# Tuning a helical minibinder against F-box and leucine-rich repeat protein 17

The target is F-box and leucine-rich repeat protein 17 from a ray-finned fish (Actinopteri), and the sequence used here may represent just one domain.

Target sequence: FSCNACVEIIAKEGRSLKELYLVSCKITDHALIAIGQYSSSIETVDAGWCKEITDQGATQIARSSKSLRYLGLMRCDKVNEETVERLVLQYPHIVFSTVMQDCKRTLERAYQMGWSPNTSTAS

Its binding site spans strands, loops and a helical stretch. Against it sits a 68-residue minibinder with three helices.

Starting binder: DEERERLRELARQLVRVIKRRMGIPDDEEDEEVVELLMEDLEEYKEYHEEHYGGEDIFDVFEDWLEDQ

The two are predicted to dock like this:
């Protein structure tokens, strides 16, 4: 029994499914595509360390899910950061989690809190 | 403690790399940003322990830094 098949069943039958944590699971793009296709309620998917996820899976779930608010892609080595950067621009309602994006949001948050060379505690 | 100082140095390296990728000048110490990033990293560690079984956060981010 594959993790893809289990995820597909959960996506099809989980009428109130909002959060799915698949960290280090043996899934491929098929699992993400199934979630995007079948779940109308999903908000959070964490697929961190899923080494078989590619740009295609990340792109397709972002494109097809109307409810998704968070997609975890930490250390998905086959998902290019360039693609994630495009997805961030295309789907501003979704938080994409990679090392680069998480750190970038922290820097941007600090900037909004008045961080700058002129106002930081490091001046 | 040693783990907190290791985390702080990791956060500094992450901030430096990310600023370079964003095109932000590296002309001042970013200690407040580093502290905010440390807080986010600690929250990420707790999240991972809850859902995954406690993978070492240093391995995650150190491996990423090596790929840069």
């Amino acid at each position: 029994f594959s993790c893809n098949a289990c995820v597909e069943i959960i996506a099809k039958e989980g009428r109130s499914l909002k959060e799915l944590y698949l960290v280090s699971c043996k899934i491929t793009d098929h699992a993400l595509i199934a979630i995007g296709q079948y779940s109308s309620s999903i908000e959070t998917v964490d697929a961190g360390w899923c080494k078989e996820i590619t740009d295609q899976g990340a792109t397709q779930i972002a494109r097809s899910s109307k409810s998704l608010r968070y997609l975890g892609l930490m250390r998905c080595d086959k998902v290019n950061e360039e693609t994630v950067e495009r997805l961030v621009l295309q789907y501003p309602h979704i938080v994409f989690s990679t090392v680069m994006q998480d750190c970038k949001r922290t820097l941007e948050r600090a900037y909004q809190m008045g961080w700058s060379p002129n106002t930081s505690t490091a001046s | 403690d040693e783990e907190r100082e290791r985390l702080r140095e990791l956060a500094r390296q992450l901030v430096r790399v990310i600023k370079r990728r964003m095109g932000i000048p590296d002309d001042e110490e970013d200690e407040e940003v580093v502290e905010l990033l440390m807080e986010d990293l600690e929250e990420y560690k707790e999240y991972h322990e809850e859902h995954y079984g406690g993978e070492d956060i240093f391995d995650v981010f150190e491996d990423w830094l090596e790929d840069q």

On the target, the strands and loops present Tyr21, Val23, Asp46, Trp49, Met74 and Arg75, while the helical stretch presents Val99, Met100, Cys103, Thr106, Leu107 and Ala110. Binder helix 1 lies against the helical stretch, and helices 2 and 3 reach both regions.

Every structure and every effect on binding described here is predicted by computation, not measured. Each design is made from, and compared with, the best one so far, called the working design. Mutations always refer to the binder.

## 1. p.Tyr44Phe

The p.Tyr44Phe design comes out about level in the prediction. Tyr44, on helix 2, rests against target Trp49 and Met74. Without the hydroxyl, the ring keeps only Met74, and the salt bridge from binder Asp67 to target Arg75 also disappears. The hydroxyl seems dispensable at this stage, but removing it gains nothing, so the starting sequence stays.

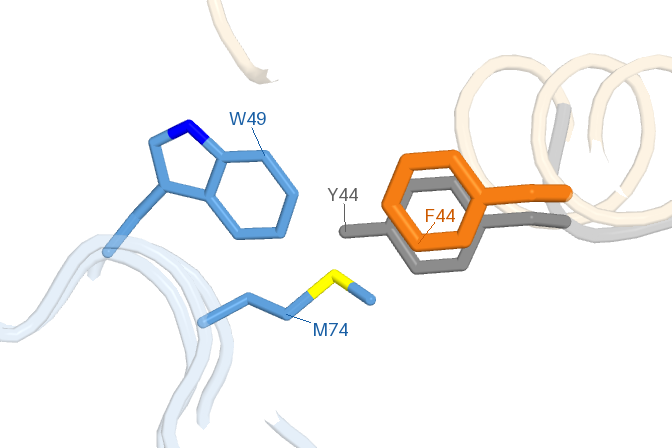
Close-up of p.Tyr44Phe, with the old side chain in gray, the new one in orange, and target Trp49 and Met74 in blue. These views use one predicted model apiece and draw its polar contacts as dashes; the description keeps to bonds found in a majority of the models.

## 2. p.Leu37Gln

The mutation p.Leu37Gln is predicted to destabilize the complex severely and is dropped. Leu37 sits on helix 2 against target Cys103 and Thr106. The variant has no reliably modelled placement, so its contacts are unknown. A plausible cause is the cost of burying a polar amide where a hydrocarbon used to fit.

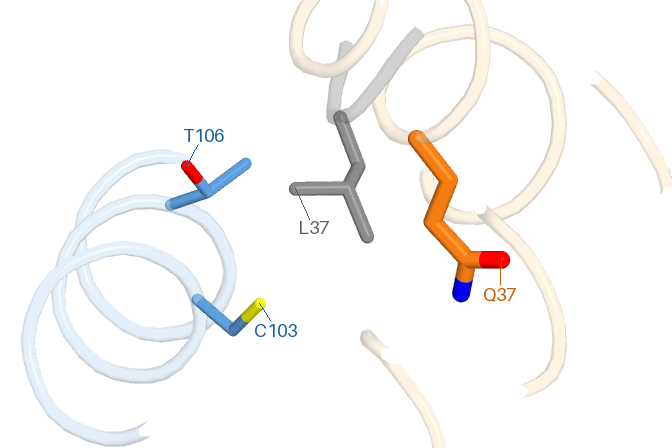
The p.Leu37Gln variant overlaid on the earlier design's pose, beside target Cys103 and Thr106.

## 3. p.Val33Phe/p.Val60Gln

With p.Val33Phe/p.Val60Gln, the design falls behind in the prediction, and neither change is kept. Val33 on helix 2 touches target Leu107, and Val60 on helix 3 touches target Trp49. The new side chains cannot be placed with confidence. Phenylalanine could crowd its neighbours, or glutamine could be too polar beside the indole, but the effects cannot be separated.

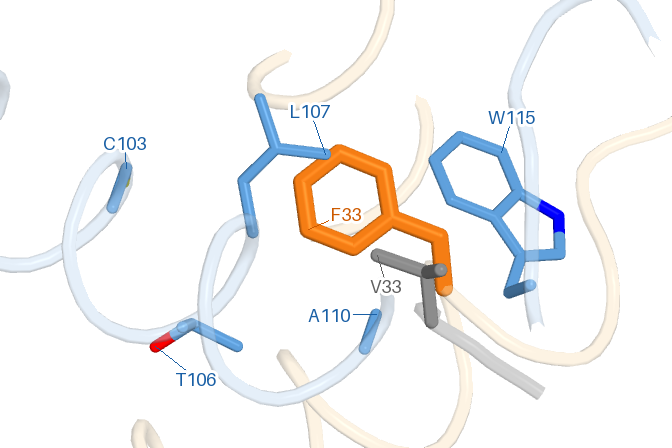
The p.Val33Phe site with target Cys103, Thr106, Leu107, Ala110 and Trp115.

## 4. p.Leu37Asn

The prediction puts p.Leu37Asn far behind, leaving the working design unchanged. No trustworthy arrangement emerges to replace leucine's packing against target Cys103 and Thr106. Since amides of different lengths both fare badly, lost hydrophobicity is a likelier explanation than reach alone.

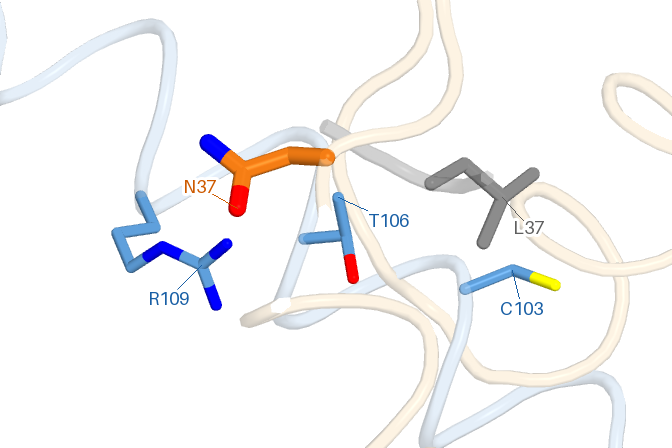
The p.Leu37Asn variant superimposed on the earlier design's pose, with target Cys103, Thr106 and Arg109.

## 5. p.Arg12Lys/p.Glu66Arg

Together, p.Arg12Lys/p.Glu66Arg are predicted to stabilize the complex greatly, and this becomes the working design. Neither position 12 on helix 1 nor position 66 on helix 3 consistently touches the target, before or after. Elsewhere, binder Glu32 gains contact with target Trp115, and binder Asp63 settles against target Arg75 as the Asp67 salt bridge to it is lost.

The charge reversal might ease repulsion within the acidic third helix. However, the contacts do not readily explain so large a gain, and neither mutation is tested alone.

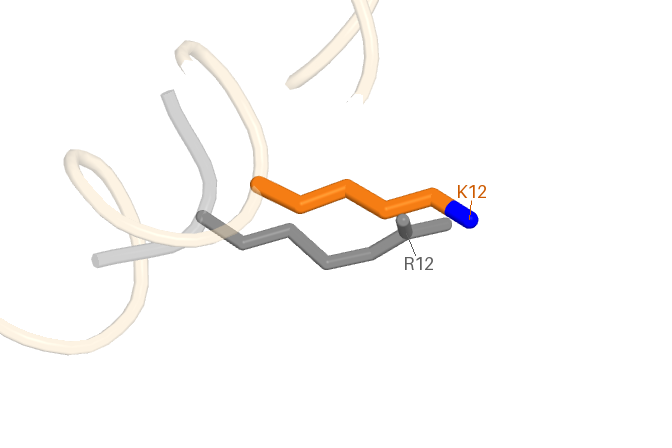
Close-up of p.Arg12Lys, with no target residue near enough to draw.

## 6. p.Leu7Ile/p.Asp26Ala

The pair p.Leu7Ile/p.Asp26Ala comes out ahead in the prediction and is carried forward. Position 7 on helix 1 and position 26 in the following loop make no lasting target contact in either form. Target Glu81, however, gains a salt bridge from binder Arg21 and a hydrogen bond from binder Trp64. This suggests an indirect adjustment in how the binder sits, which either mutation might cause.

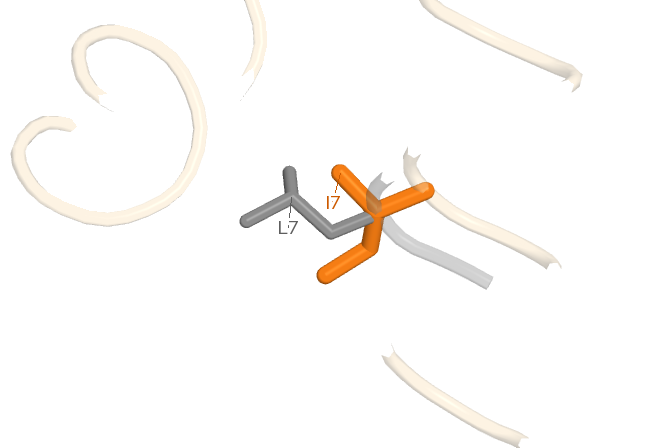
Close-up of p.Leu7Ile, too far from the target for any of its residues to appear.

## 7. p.Val60Thr

A large destabilization is predicted for p.Val60Thr, so valine stays. Threonine preserves valine's contacts with target Trp49 and Arg75 and even adds a hydrogen bond to Trp49. Binder Leu36 also reaches target Trp115, but binder Arg21, Tyr52 and Phe61 lose target Glu81, Asp46 and Cys103, respectively.

The two side chains are nearly the same shape, which points to polarity as the problem. A new hydrogen bond need not repay the cost of taking a hydroxyl out of water.

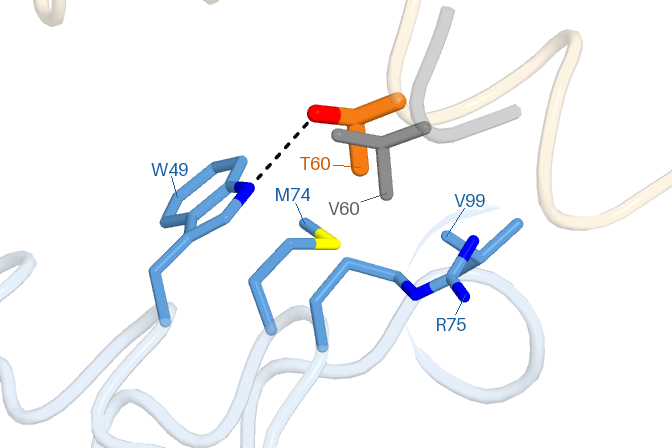
The p.Val60Thr site among target Trp49, Met74, Arg75 and Val99.

## 8. p.Ile57Thr

The p.Ile57Thr design lands far behind in the prediction and is discarded. Ile57, on helix 3, only grazes target Trp49, and the variant yields no dependable binding geometry. So light a contact hardly accounts for the loss. Isoleucine may also support the binder's own hydrophobic core, which a smaller, polar residue would do less well.

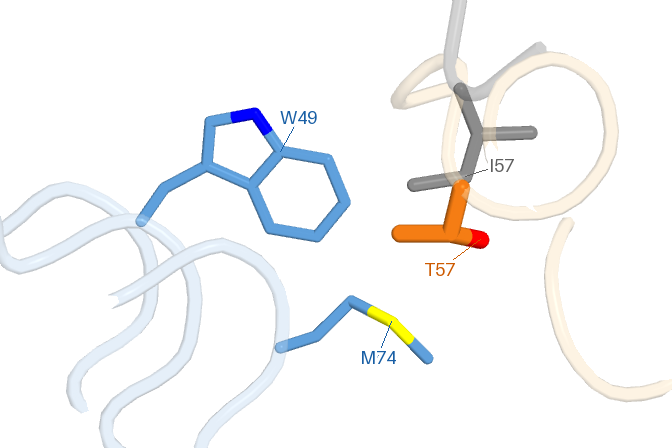
Close-up of p.Ile57Thr near target Trp49 and Met74.

## 9. p.Ile18Tyr/p.Tyr44His

Combining p.Ile18Tyr/p.Tyr44His is predicted to destabilize the complex sharply, and both are rejected. Ile18 on helix 1 nestles against target Met100, Cys103 and Leu107, whereas tyrosine reaches along to Lys104, Leu107 and Tyr111. Position 44 trades target Met74 for packing and a hydrogen bond with Asp102.

Binder Met22, Val33 and Leu36 also lose contacts along the target helix. That pattern fits a bulky ring disturbing a snug patch, although histidine may share the responsibility.

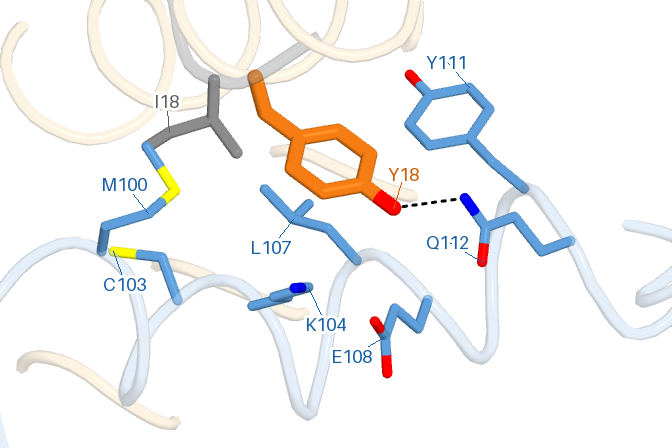
The p.Ile18Tyr site with target residues including Met100, Cys103, Lys104, Leu107 and Tyr111.

## 10. p.Phe61Tyr

The mutation p.Phe61Tyr is predicted to stabilize the complex and joins the working design. Either ring on helix 3 lies against target Met74, Val99 and Cys103, so the contacts show no clear reason for the gain. Tyrosine preserves the aromatic packing, and its hydroxyl may suit the nearby target Asp102, although no hydrogen bond is evident in this design.

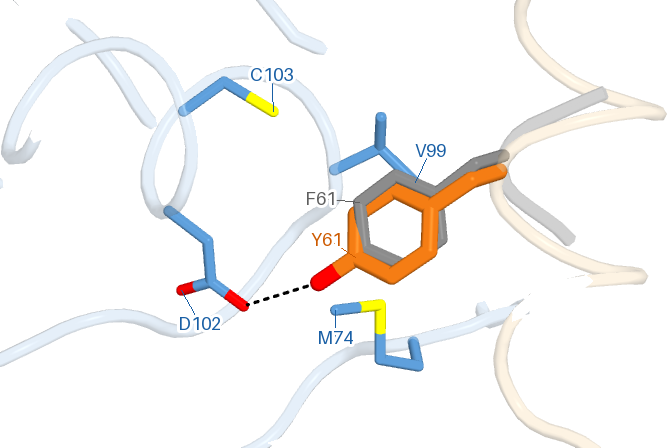
Close-up of p.Phe61Tyr with target Met74, Val99, Asp102 and Cys103.

## 11. p.Asp27Ser

With p.Asp27Ser, the design comes out behind in the prediction, so aspartate remains. Neither residue at this loop position holds a persistent target contact. Even so, binder Arg21, Met22 and Ile57 lose their packing against target Met100, Leu107 and Trp49, respectively. Aspartate may help shape the loop that positions the helices.

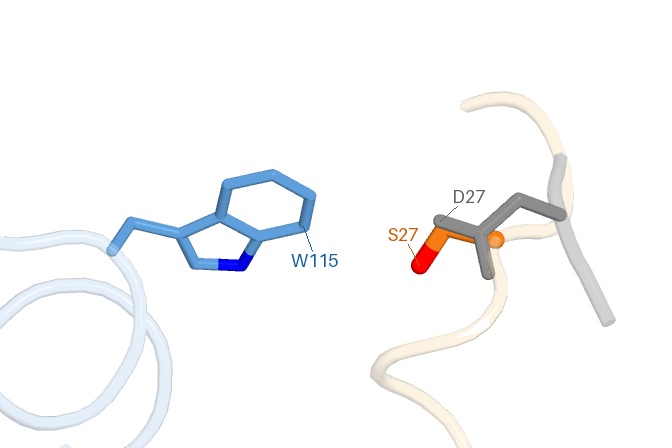
The p.Asp27Ser site and target Trp115.

## 12. p.Ile57Lys/p.Asp59Met

The prediction has p.Ile57Lys/p.Asp59Met destabilizing the complex, and the pair is set aside. In the working design, Ile57 leans on target Trp49 and Asp59 brushes target Arg75, but neither replacement keeps a regular contact. Binder Val60 picks up target Met74, while binder Tyr44, Tyr61 and Trp64 lose target Asp102, Cys103 and Glu81, respectively. As in design 8, position 57 appears to prefer a hydrophobic residue, though the methionine's share is unknown.

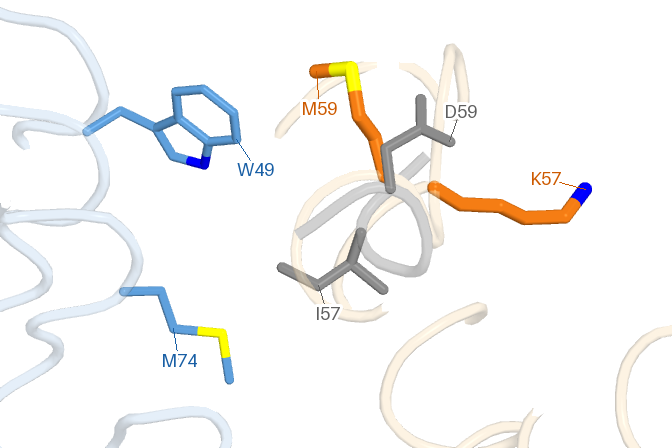
Close-up of p.Ile57Lys/p.Asp59Met with target Trp49 and Met74.

## 13. p.Tyr52Asn

The p.Tyr52Asn variant comes out ahead in the prediction and becomes the working design. Tyr52, in the loop after helix 2, touches target Tyr21, Val23 and Asp46 and hydrogen-bonds to Asp46. Asparagine keeps only Val23.

In exchange, binder Glu55 meets target Trp49, binder Tyr47 meets target Tyr70, and binder Leu36 meets target Trp115. Asparagine tolerates backbone angles common in turns, so it may let the loop and its neighbours settle better. A residue can give up contacts while the design as a whole improves.

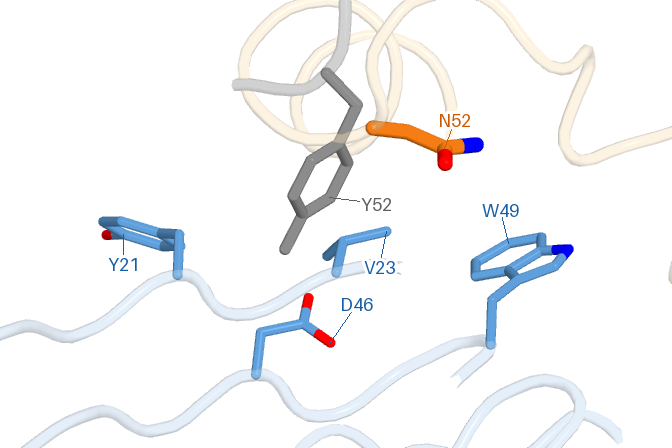
The p.Tyr52Asn site beside target Tyr21, Val23, Asp46 and Trp49.

## 14. p.Leu14Phe/p.Tyr61Phe

The double mutation p.Leu14Phe/p.Tyr61Phe is predicted to destabilize the complex strongly and is not kept. On helix 1, Phe14 retains leucine's contact with target Cys103 and extends to Val99. Phe61 keeps Val99 but loses Met74, Cys103 and the hydrogen bond that Tyr61 now makes to target Asp102.

New contacts elsewhere, including a salt bridge from binder Arg21 to target Glu85, do not compensate. Undoing design 10 probably costs something, and the larger residue at 14 may also displace the ring at 61.

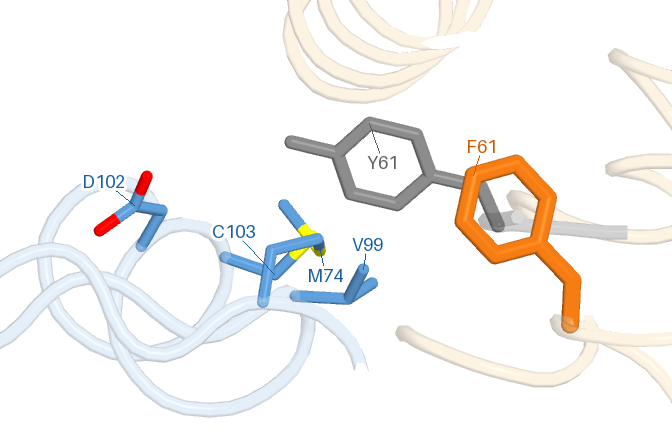
Close-up of p.Tyr61Phe with target Met74, Val99, Asp102 and Cys103.

## 15. p.His51Arg/p.Trp64Phe

In the prediction, p.His51Arg/p.Trp64Phe comes out behind, and the working design stands. Arg51 on helix 2 meets target Tyr21, as histidine does. Phe64 on helix 3 still covers target Val99 and Met100 but lacks the indole NH that bonds to Glu81. Binder Arg21 also loses its bridge to Glu81, and binder Leu36 leaves target Trp115. Losing the polar links to Glu81 is a reasonable explanation, but an effect of Arg51 cannot be excluded.

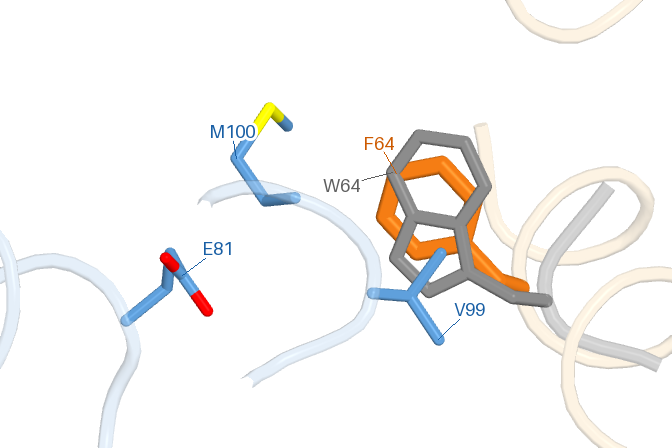
The p.Trp64Phe site with target Glu81, Val99 and Met100.

## 16. p.Lys19Ser

Predicted stability is essentially unchanged by p.Lys19Ser, so lysine is retained. Lys19 on helix 1 skims target Leu107 and Tyr111, and serine skims only Leu107. Binder Pro25 gains target Tyr111 and binder Tyr44 bonds to the backbone of target Asp102, while binder Val33 and Leu36 lose target Leu107 and Thr106, respectively. These shifts appear to cancel.

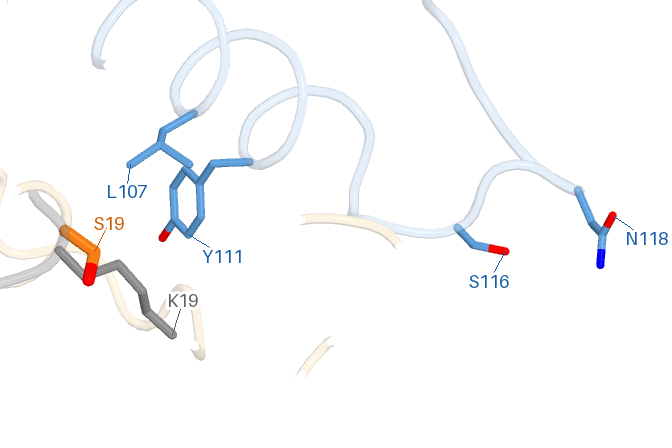
Close-up of p.Lys19Ser near target Leu107, Tyr111, Ser116 and Asn118.

## 17. p.Leu14Asp/p.Leu37Met

The p.Leu14Asp/p.Leu37Met design falls far behind in the prediction and is dropped. Both leucines contact target Cys103, with Leu37 also reaching Thr106, and the variant's position on the target is uncertain. Burying a charge at 14 is the more obvious chemical liability, since methionine remains hydrophobic, but this pair does not isolate it.

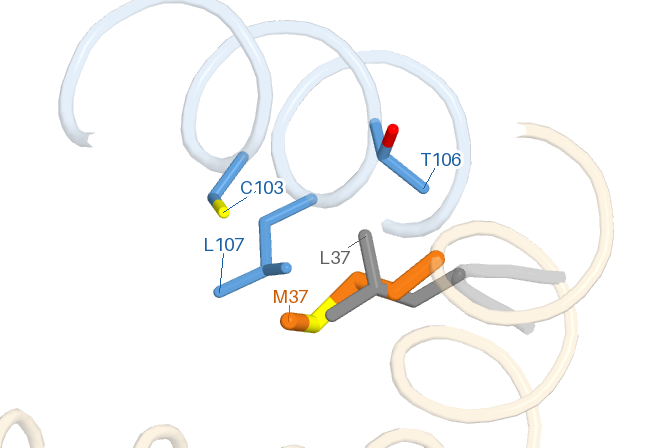
The p.Leu37Met change, with the variant laid over the earlier design's pose, beside target Cys103, Thr106 and Leu107.

## 18. p.Leu14Ala

On its own, p.Leu14Ala is predicted to destabilize the complex greatly, so leucine stays. Alanine scarcely reaches target Cys103, against which leucine packs. Binder Tyr44 and Tyr61 lose target Asp102, and binder Tyr47 loses target Tyr70, although binder Lys19 and His48 gain contacts. Because alanine suits helices well, the likely problem is an unfilled space. Position 14 appears to need enough bulk as well as nonpolar character.

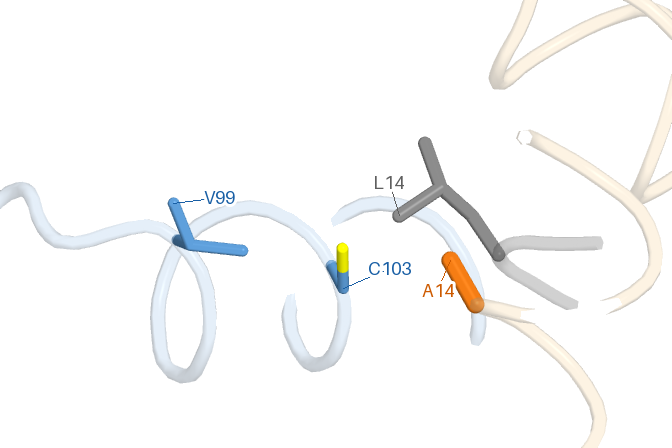
The p.Leu14Ala site with target Val99 and Cys103.

## What this target wants from a binder

Design 13 is the best overall and comes out far ahead of the start in the prediction, with a confidently modelled interface. It carries p.Leu7Ile/p.Arg12Lys/p.Asp26Ala/p.Tyr52Asn/p.Phe61Tyr/p.Glu66Arg.

Final binder: DEERERIRELAKQLVRVIKRRMGIPADEEDEEVVELLMEDLEEYKEYHEEHNGGEDIFDVYEDWLRDQ

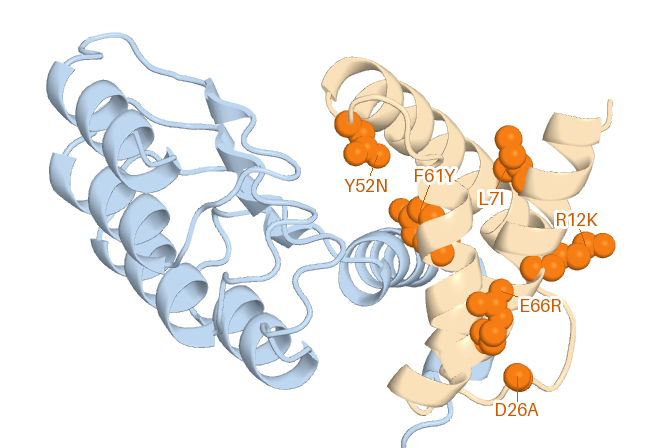
The whole final complex, with the target in pale blue, the binder in pale orange, and side chains that differ from the start as orange spheres.

The predictions favor an aliphatic centre, with binder Leu14, Ile18 and Leu37 surrounding target Cys103. Binder Met22, Val33 and Leu36 extend that patch toward target Leu107, Ala110 and Trp115. At target Trp49, they favor the nonpolar, branched side chains of binder Ile57 and Val60.

Beside these patches, the preferred aromatics both pack and donate a hydrogen bond: binder Tyr61 to target Asp102 and, on less direct evidence, binder Trp64 to target Glu81, which also pairs with binder Arg21. Binder Asp40 and Tyr47 hydrogen-bond to target Thr106 and Asp46, respectively, though neither is varied. In the loops, the predictions prefer asparagine to tyrosine at 52 and aspartate to serine at 27. Positions outside the interface deserve attention too, since the largest predicted gain comes from a pair of them.

The changes to avoid are polar residues at 37, 57 and 60, and shrinking Leu14. Charge at 14 and large rings at 14, 18 or 33 also look unfavorable, although they appear only in paired mutations. Throughout, the predictions favor keeping the hydrophobic fit intact over trading it for an extra hydrogen bond.